# Minibinder variants against a bacterial DUF1638 domain-containing protein

Target sequence: MSDILVPHHTGKRVRVIACSVFKPVLRHFQLGRIQPGVRVTYLPSQLHNTPQKLEKRVLKEIISARRRNEATVCLYGQCFLDIDSFCERHGVIRVSGINCAEMLLGRKQFERLIDEAPGTYFLEQDLILNFEKYCLKPLDLEDEEMRKVFFERYQRLVYVRQPSDPDLLARVSELAQFLELPVETREADYSCLQARLVDSIARAHGTTPGQVSTESLPLR

Starting binder: GKEETLDLIRGHLLIPPPGLTAEEVEEAHRVVSSMEEVQSTEDPKELVFVFFRNLRKYLRENQ

Folding the sequences together gives this model.
Amino acid sequence: MSDILVPHHTGKRVRVIACSVFKPVLRHFQLGRIQPGVRVTYLPSQLHNTPQKLEKRVLKEIISARRRNEATVCLYGQCFLDIDSFCERHGVIRVSGINCAEMLLGRKQFERLIDEAPGTYFLEQDLILNFEKYCLKPLDLEDEEMRKVFFERYQRLVYVRQPSDPDLLARVSELAQFLELPVETREADYSCLQARLVDSIARAHGTTPGQVSTESLPLR
Amino acid sequence: GKEETLDLIRGHLLIPPPGLTAEEVEEAHRVVSSMEEVQSTEDPKELVFVFFRNLRKYLRENQ
Repeated sequence: MSDILVPHHTGKRVRVIACSVFKPVLRHFQLGRIQPGVRVTYLPSQLHNTPQKLEKRVLKEIISARRRNEATVCLYGQCFLDIDSFCERHGVIRVSGINCAEMLLGRKQFERLIDEAPGTYFLEQDLILNFEKYCLKPLDLEDEEMRKVFFERYQRLVYVRQPSDPDLLARVSELAQFLELPVETREADYSCLQARLVDSIARAHGTTPGQVSTESLPLR
Repeated sequence: GKEETLDLIRGHLLIPPPGLTAEEVEEAHRVVSSMEEVQSTEDPKELVFVFFRNLRKYLRENQ
């Protein structure tokens, strides 16, 4: 198991504010457990379904971290439109990425999958386990007409399988049958996200809120 | 309420429909939210259906 190694720094501690979708990958990296001066705060993944509420909750955590004299890093996909501008305005480093699927698959595989079928709907452990609460009930997908309207432009499902996932294939198959879409499984590749996290945390250690270090990431 | 339902719809659209950017999705949400049929719908479940029906119509008109 490869540990994330970020240089020891006598500057500010770093608070990573993350969607709980990333809990498996951050546990895989043992982030916050073995990296001195780094802590992780998870926000509920359901918040990505309510972008305005998510923005308010992230701001609350940024303010709280600032009171603790911590620099902040945001680990979120494009969960509200202006997230990059938001992070810039508040002096927060955002981990780069398009969305959670791209971050878990890596740029190349994500782009290949979209090029093959633009109508790809991505699933990962959190969404699969919470599909009823996050999608079925709020969007009234038990209604066949609603399912047809919502999924009209989609051609397939892709399950992004993570190393620590339980065996979800039966649930994925049931969901695919319910949505009347074919499903394919692809393995997560954390290498891109790992590099982006190391870069973001290293820069956060070297900055006060509102600044970004241009120094190279340390080796290791 | 109605505002919360529209925010929920926005959240589900930020995994954008195929062929749209996030900016195009936000514009579509703004336009569809302003439509009379959407504005006049009070029931949350009906609002979701009416919204996506009108979104489908809006997207077809921009092809």

The binder is a helical miniprotein of 63 residues. Its helix 1 lies against target T50–Q52 and Y134–L139, and the loop that follows reaches target P118, R153 and Y154. Helix 2 meets target L81, while helix 4 covers the hydrophobic target residues L139, M146 and F150 and extends to the acidic E152.

All structures and outcomes described here are computational predictions, not experimental measurements. Each variant is compared with the parent, the best design up to that point. Mutations always refer to the binder.

## Helix 4 and the surrounding contacts

The variant E23L with F52N is far less likely to bind than the parent, by the model. In the parent, F52 on helix 4 rests against target M146 and F150, while E23 on helix 2 only grazes target L81. The variant cannot be placed reliably on the target. Taking an aromatic ring away from a hydrophobic patch is a plausible cause, although neither mutation is tested alone.

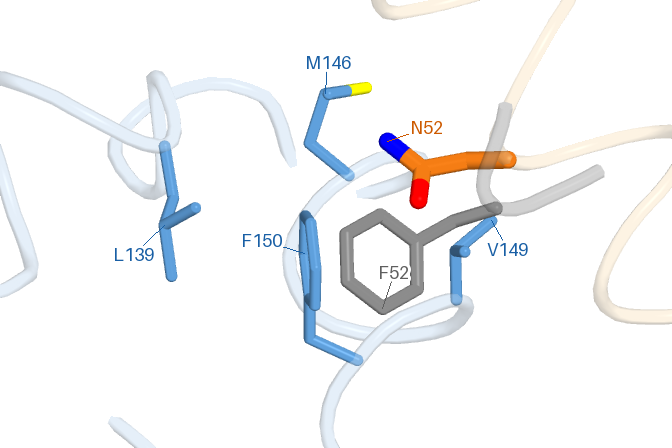
F52N beside target L139, M146, V149 and F150, with the old side chain in gray, the new one in orange and target residues in blue. Only one of the repeated predictions is pictured each time, with dashes for its possible hydrogen bonds; the text counts only contacts that most of the models share.

D7Q with R60H scores below the parent. On helix 1, binder D7 touches target T50 and Q52 and hydrogen-bonds to the Q52 backbone; glutamine stays against Q52 but makes no such bond. On helix 4, histidine gives up the salt bridge from binder R60 to target E152. Binder L14 also leaves target P51. Either mutation could account for the decline.

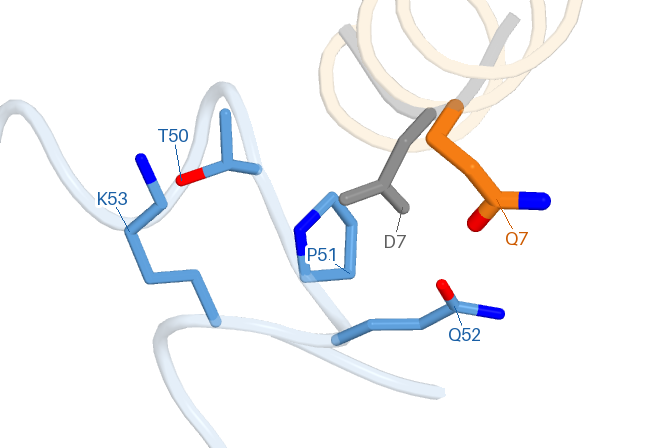
D7Q with target T50, P51, Q52 and K53.

With D7K and P18Y together, predicted affinity falls steeply. The first reverses the charge next to the target Q52 backbone. The second replaces a rigid loop proline that sits against target P118, G119, R153 and Y154 and bonds to R153 through its backbone. The model finds no dependable binding arrangement, so the new contacts and each mutation's share are unknown.

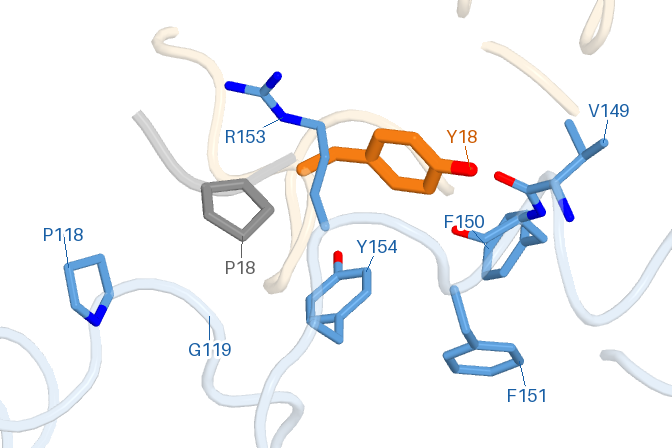
P18Y, with the variant laid onto the parent's pose, near target P118, G119, R153 and Y154.

R56K leaves predicted affinity about where it was. At this helix 4 position, lysine lies along target E152 and forms a salt bridge with it, just as arginine does. The two long cations appear interchangeable here, and the parent keeps R56.

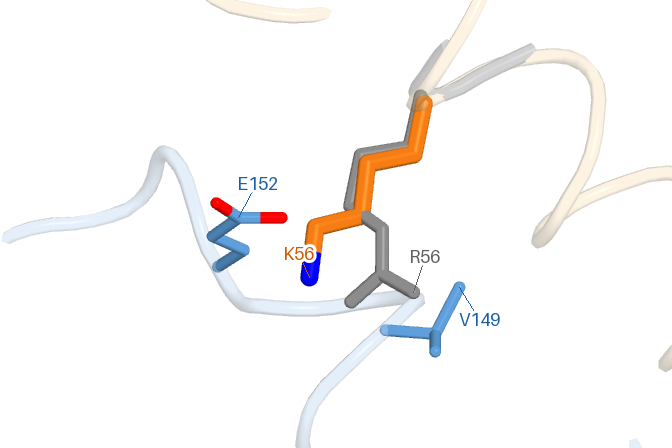
R56K next to target V149 and E152.

E23F combined with K45D is disfavored by the calculation. Binder E23 and K45, the latter on helix 4, only brush target L81 and D140 respectively, and neither replacement holds a steady contact. Binder R56 also loses its packing against target E152. An aspartate near target D140 may be repelled, but the pair does not isolate that effect.

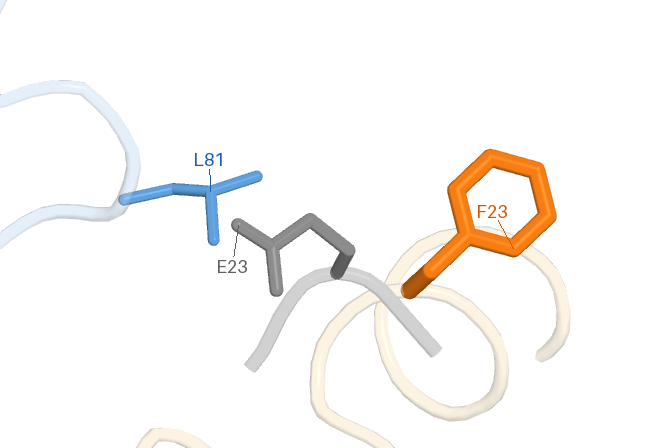
E23F and target L81.

V48N makes binding less likely, by the model. The helix 4 valine sits against target L139 and M146. Asparagine stays with L139 and adds a hydrogen bond to its backbone, but loses M146. The polar bond apparently does not repay the lost hydrophobic contact.

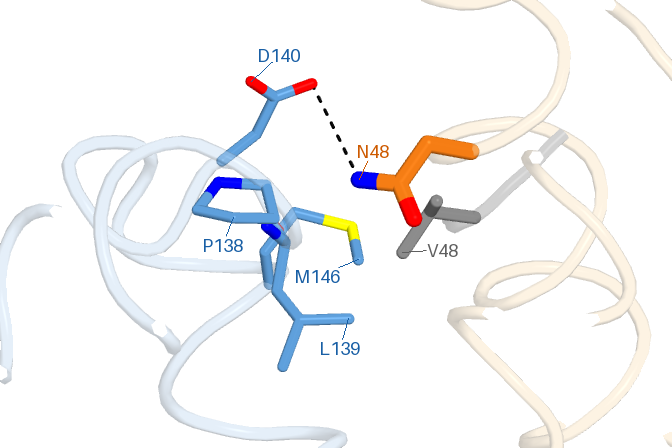
V48N among target P138, L139, D140 and M146.

K45Y scores far below the parent. The lysine makes only a glancing contact with target D140, yet the tyrosine variant has no well-defined position on the target. Positive charge near D140 may help, which would also fit the variant containing K45D, but the contacts do not explain so large a drop. The starting design remains the parent.

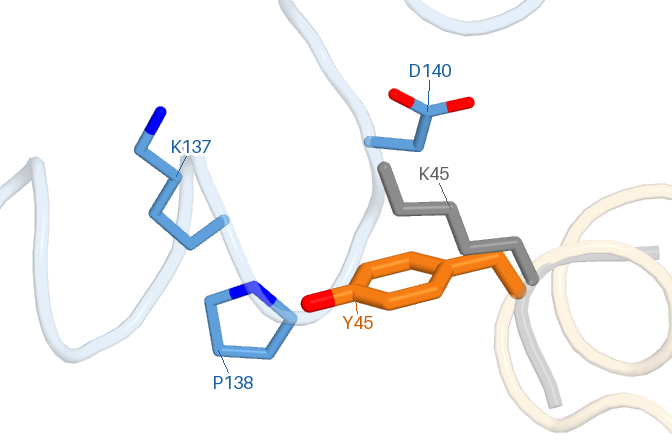
K45Y near target K137, P138 and D140.

## Helix 1 and the following loop

H12Q with P16Q scores far above the parent. On helix 1, binder H12 bonds to the backbone of target Y134 and touches C135, L139 and F150. Glutamine keeps the Y134 bond and the L139 contact, and adds a hydrogen bond to target N49. In the loop, binder P16 scarcely reaches target Y154, whereas Q16 lies against target Y121, bonds to the F122 backbone and uses its own backbone to bond to Y154.

Binder D7, L8 and I15 also gain contacts with target P51, N49 and H48 respectively, while binder L14 leaves target P51 and binder P18 leaves target P118 and G119. Glutamine's amide can both donate and accept hydrogen bonds, which probably suits these polar groups. Both mutations are carried forward.

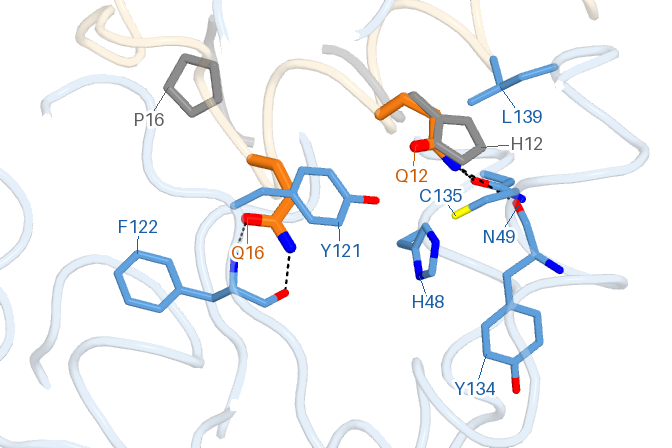
H12Q and P16Q with target N49, Y121, F122, Y134 and L139.

Against this new parent, Q12L with I15V is strongly disfavored by the calculation. Leucine still touches target L139, but its side chain cannot hydrogen-bond to N49 or the Y134 backbone. Valine, further along helix 1, keeps the isoleucine's contact with target H48. The lost bonds at position 12 are therefore the likelier cause, though I15V may contribute.

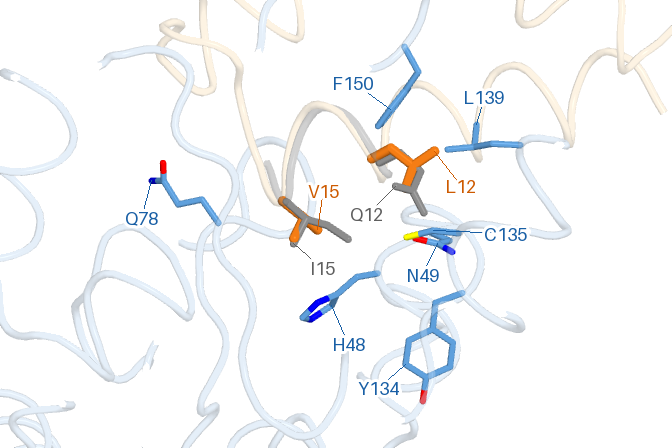
Q12L and I15V with target H48, N49, Y134 and L139.

With Q16M, predicted affinity falls sharply. Methionine gives up the contact with target Y121 and the bonds to F122 and Y154, retaining only a faint touch on Y154. Other losses include the backbone bond from binder P18 to target R153. Because the two side chains are similar in size, the amide seems to be what holds this loop in place.

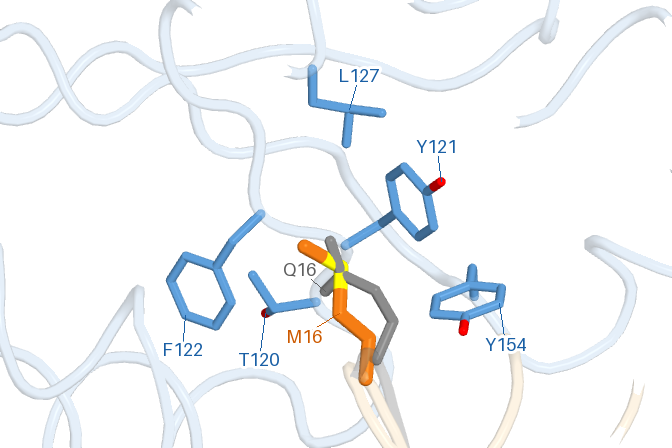
Q16M beside target Y121, F122 and Y154.

D7N is less likely to bind than the parent, by the model. Asparagine remains against target P51 but loses Q52, including the backbone hydrogen bond. Added contacts at binder I15 and Q16 do not compensate. The side chain's shape hardly changes, which suggests that a carboxylate is the better partner for this stretch of backbone.

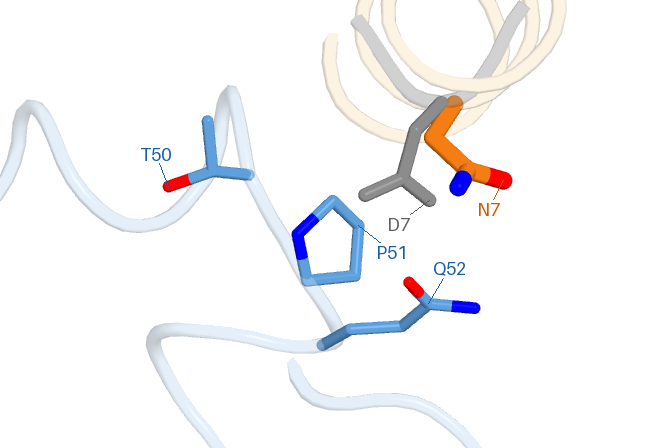
D7N with target T50, P51 and Q52.

D7E scores about level with the parent. Glutamate preserves the contacts with target P51 and Q52 and the backbone bond. It adds a further hydrogen bond to Q52, and binder K45 gains a salt bridge to target D140, without a net benefit. An acid of either length appears to serve, and the parent retains D7.

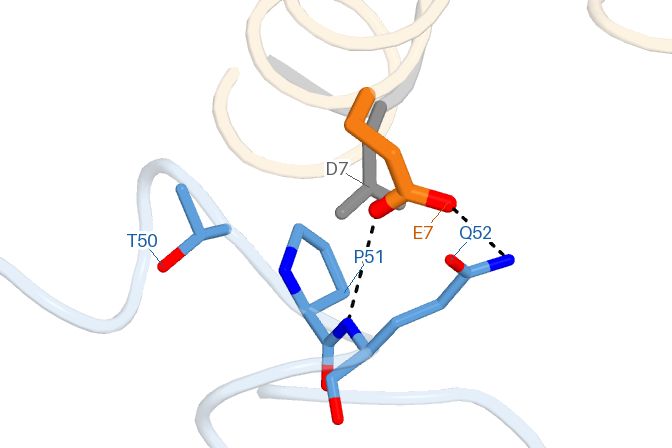
D7E with target T50, P51 and Q52.

L8E is heavily disfavored by the calculation. The helix 1 leucine fits against target N49 and P138, while glutamate hardly reaches either, and binder D7 loses target P51. A charged group is probably a poor match for the nonpolar ring of P138.

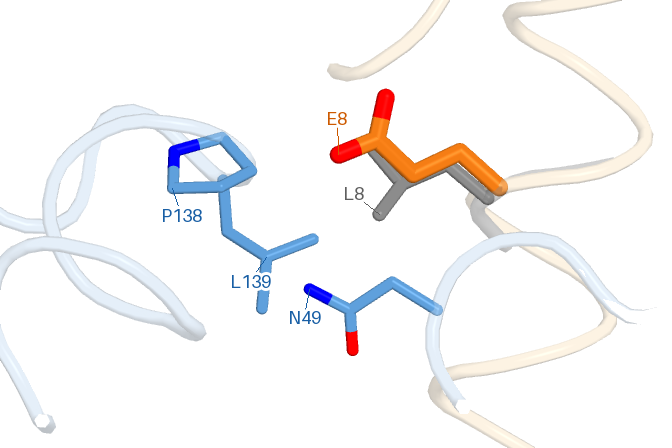
L8E near target N49, P138 and L139.

With I15R, predicted affinity rises. Arginine keeps the isoleucine's contact with target H48 and extends to a salt bridge with target E124. Next to it, binder Q16 gains packing against target F122 and Y154. The long side chain seems to preserve surface contact while bringing a charge to an acidic patch. I15R joins the parent.

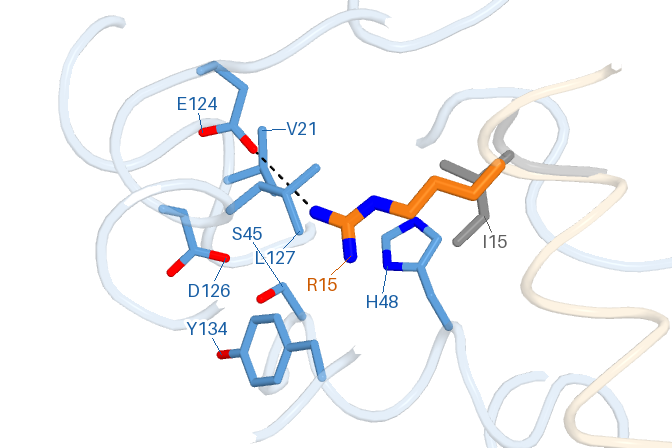
I15R among target H48, E124, D126 and L127.

## Helix 4 along target P138–R153

R56N is favored by the calculation. Binder R56 lies against target E152 and forms a salt bridge with it. Asparagine keeps that contact with a hydrogen bond in place of the bridge, bonds to the target V149 backbone and touches R153. Since lysine merely matches arginine, a short amide that engages the backbone appears more useful here than positive charge. The mutation is carried forward.

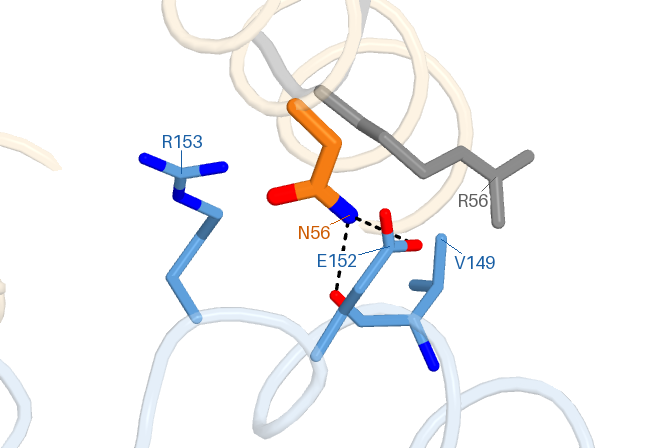
R56N with target V149, E152 and R153.

V48K with R53K leaves predicted affinity essentially unchanged. In this parent, binder V48 touches target M146. Lysine keeps that contact, adds L139, bonds to the P138 backbone and forms a salt bridge with D140. Binder F52 also gains target M146, while position 53 only skims target V149 with either residue. Lysine's hydrocarbon stem may provide the packing that asparagine lacks at position 48, but the contacts do not explain why the extra bonds bring no gain. Neither mutation is kept.

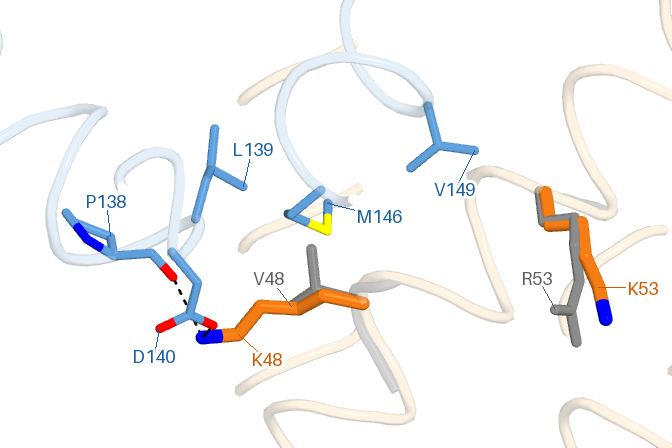
V48K and R53K with target P138, L139, D140, M146 and V149.

## The whole interface

The best design carries H12Q, I15R, P16Q and R56N. It scores far above the starting design, and its interface is predicted with confidence.

Final binder: GKEETLDLIRGQLLRQPPGLTAEEVEEAHRVVSSMEEVQSTEDPKELVFVFFRNLNKYLRENQ

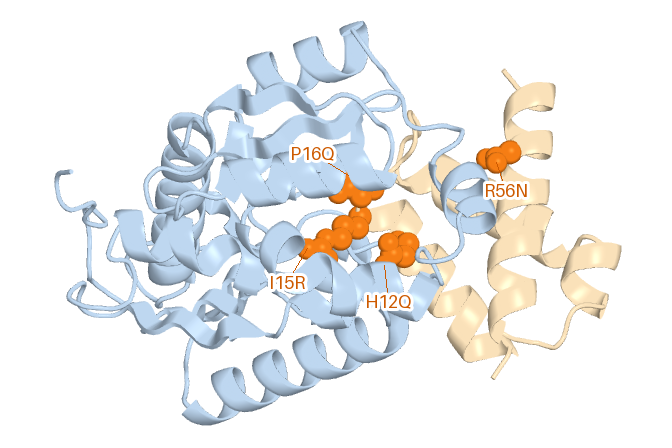
The final complex, with the target in pale blue, the binder in pale orange and the side chains that differ from the start as orange spheres.

On binder helix 1 and its loop, the predictions favor polar groups that meet the target's backbone: an acid at position 7 for target Q52, and glutamines at 12 and 16 for target Y134 and F122. The evidence for glutamine is direct at 16 and comes from paired mutations at 12. The predictions also favor leucine at 8 against target P138, and arginine at 15, which in the final model pairs with both target E124 and D126.

On binder helix 4, the favored design covers target M146, V149 and F150 with V48, F49 and F52. Around that hydrophobic center, it has lysine at 45 near target D140, asparagine at 56 for the target V149 backbone, and arginine at 60 for target E152.

The predictions argue against a neutral amide at binder position 7, an acid at 8, hydrophobic replacements for the glutamines, tyrosine at 45 and a short polar residue at 48. Replacing binder P18 or F52 also looks risky, although each is changed only alongside another mutation.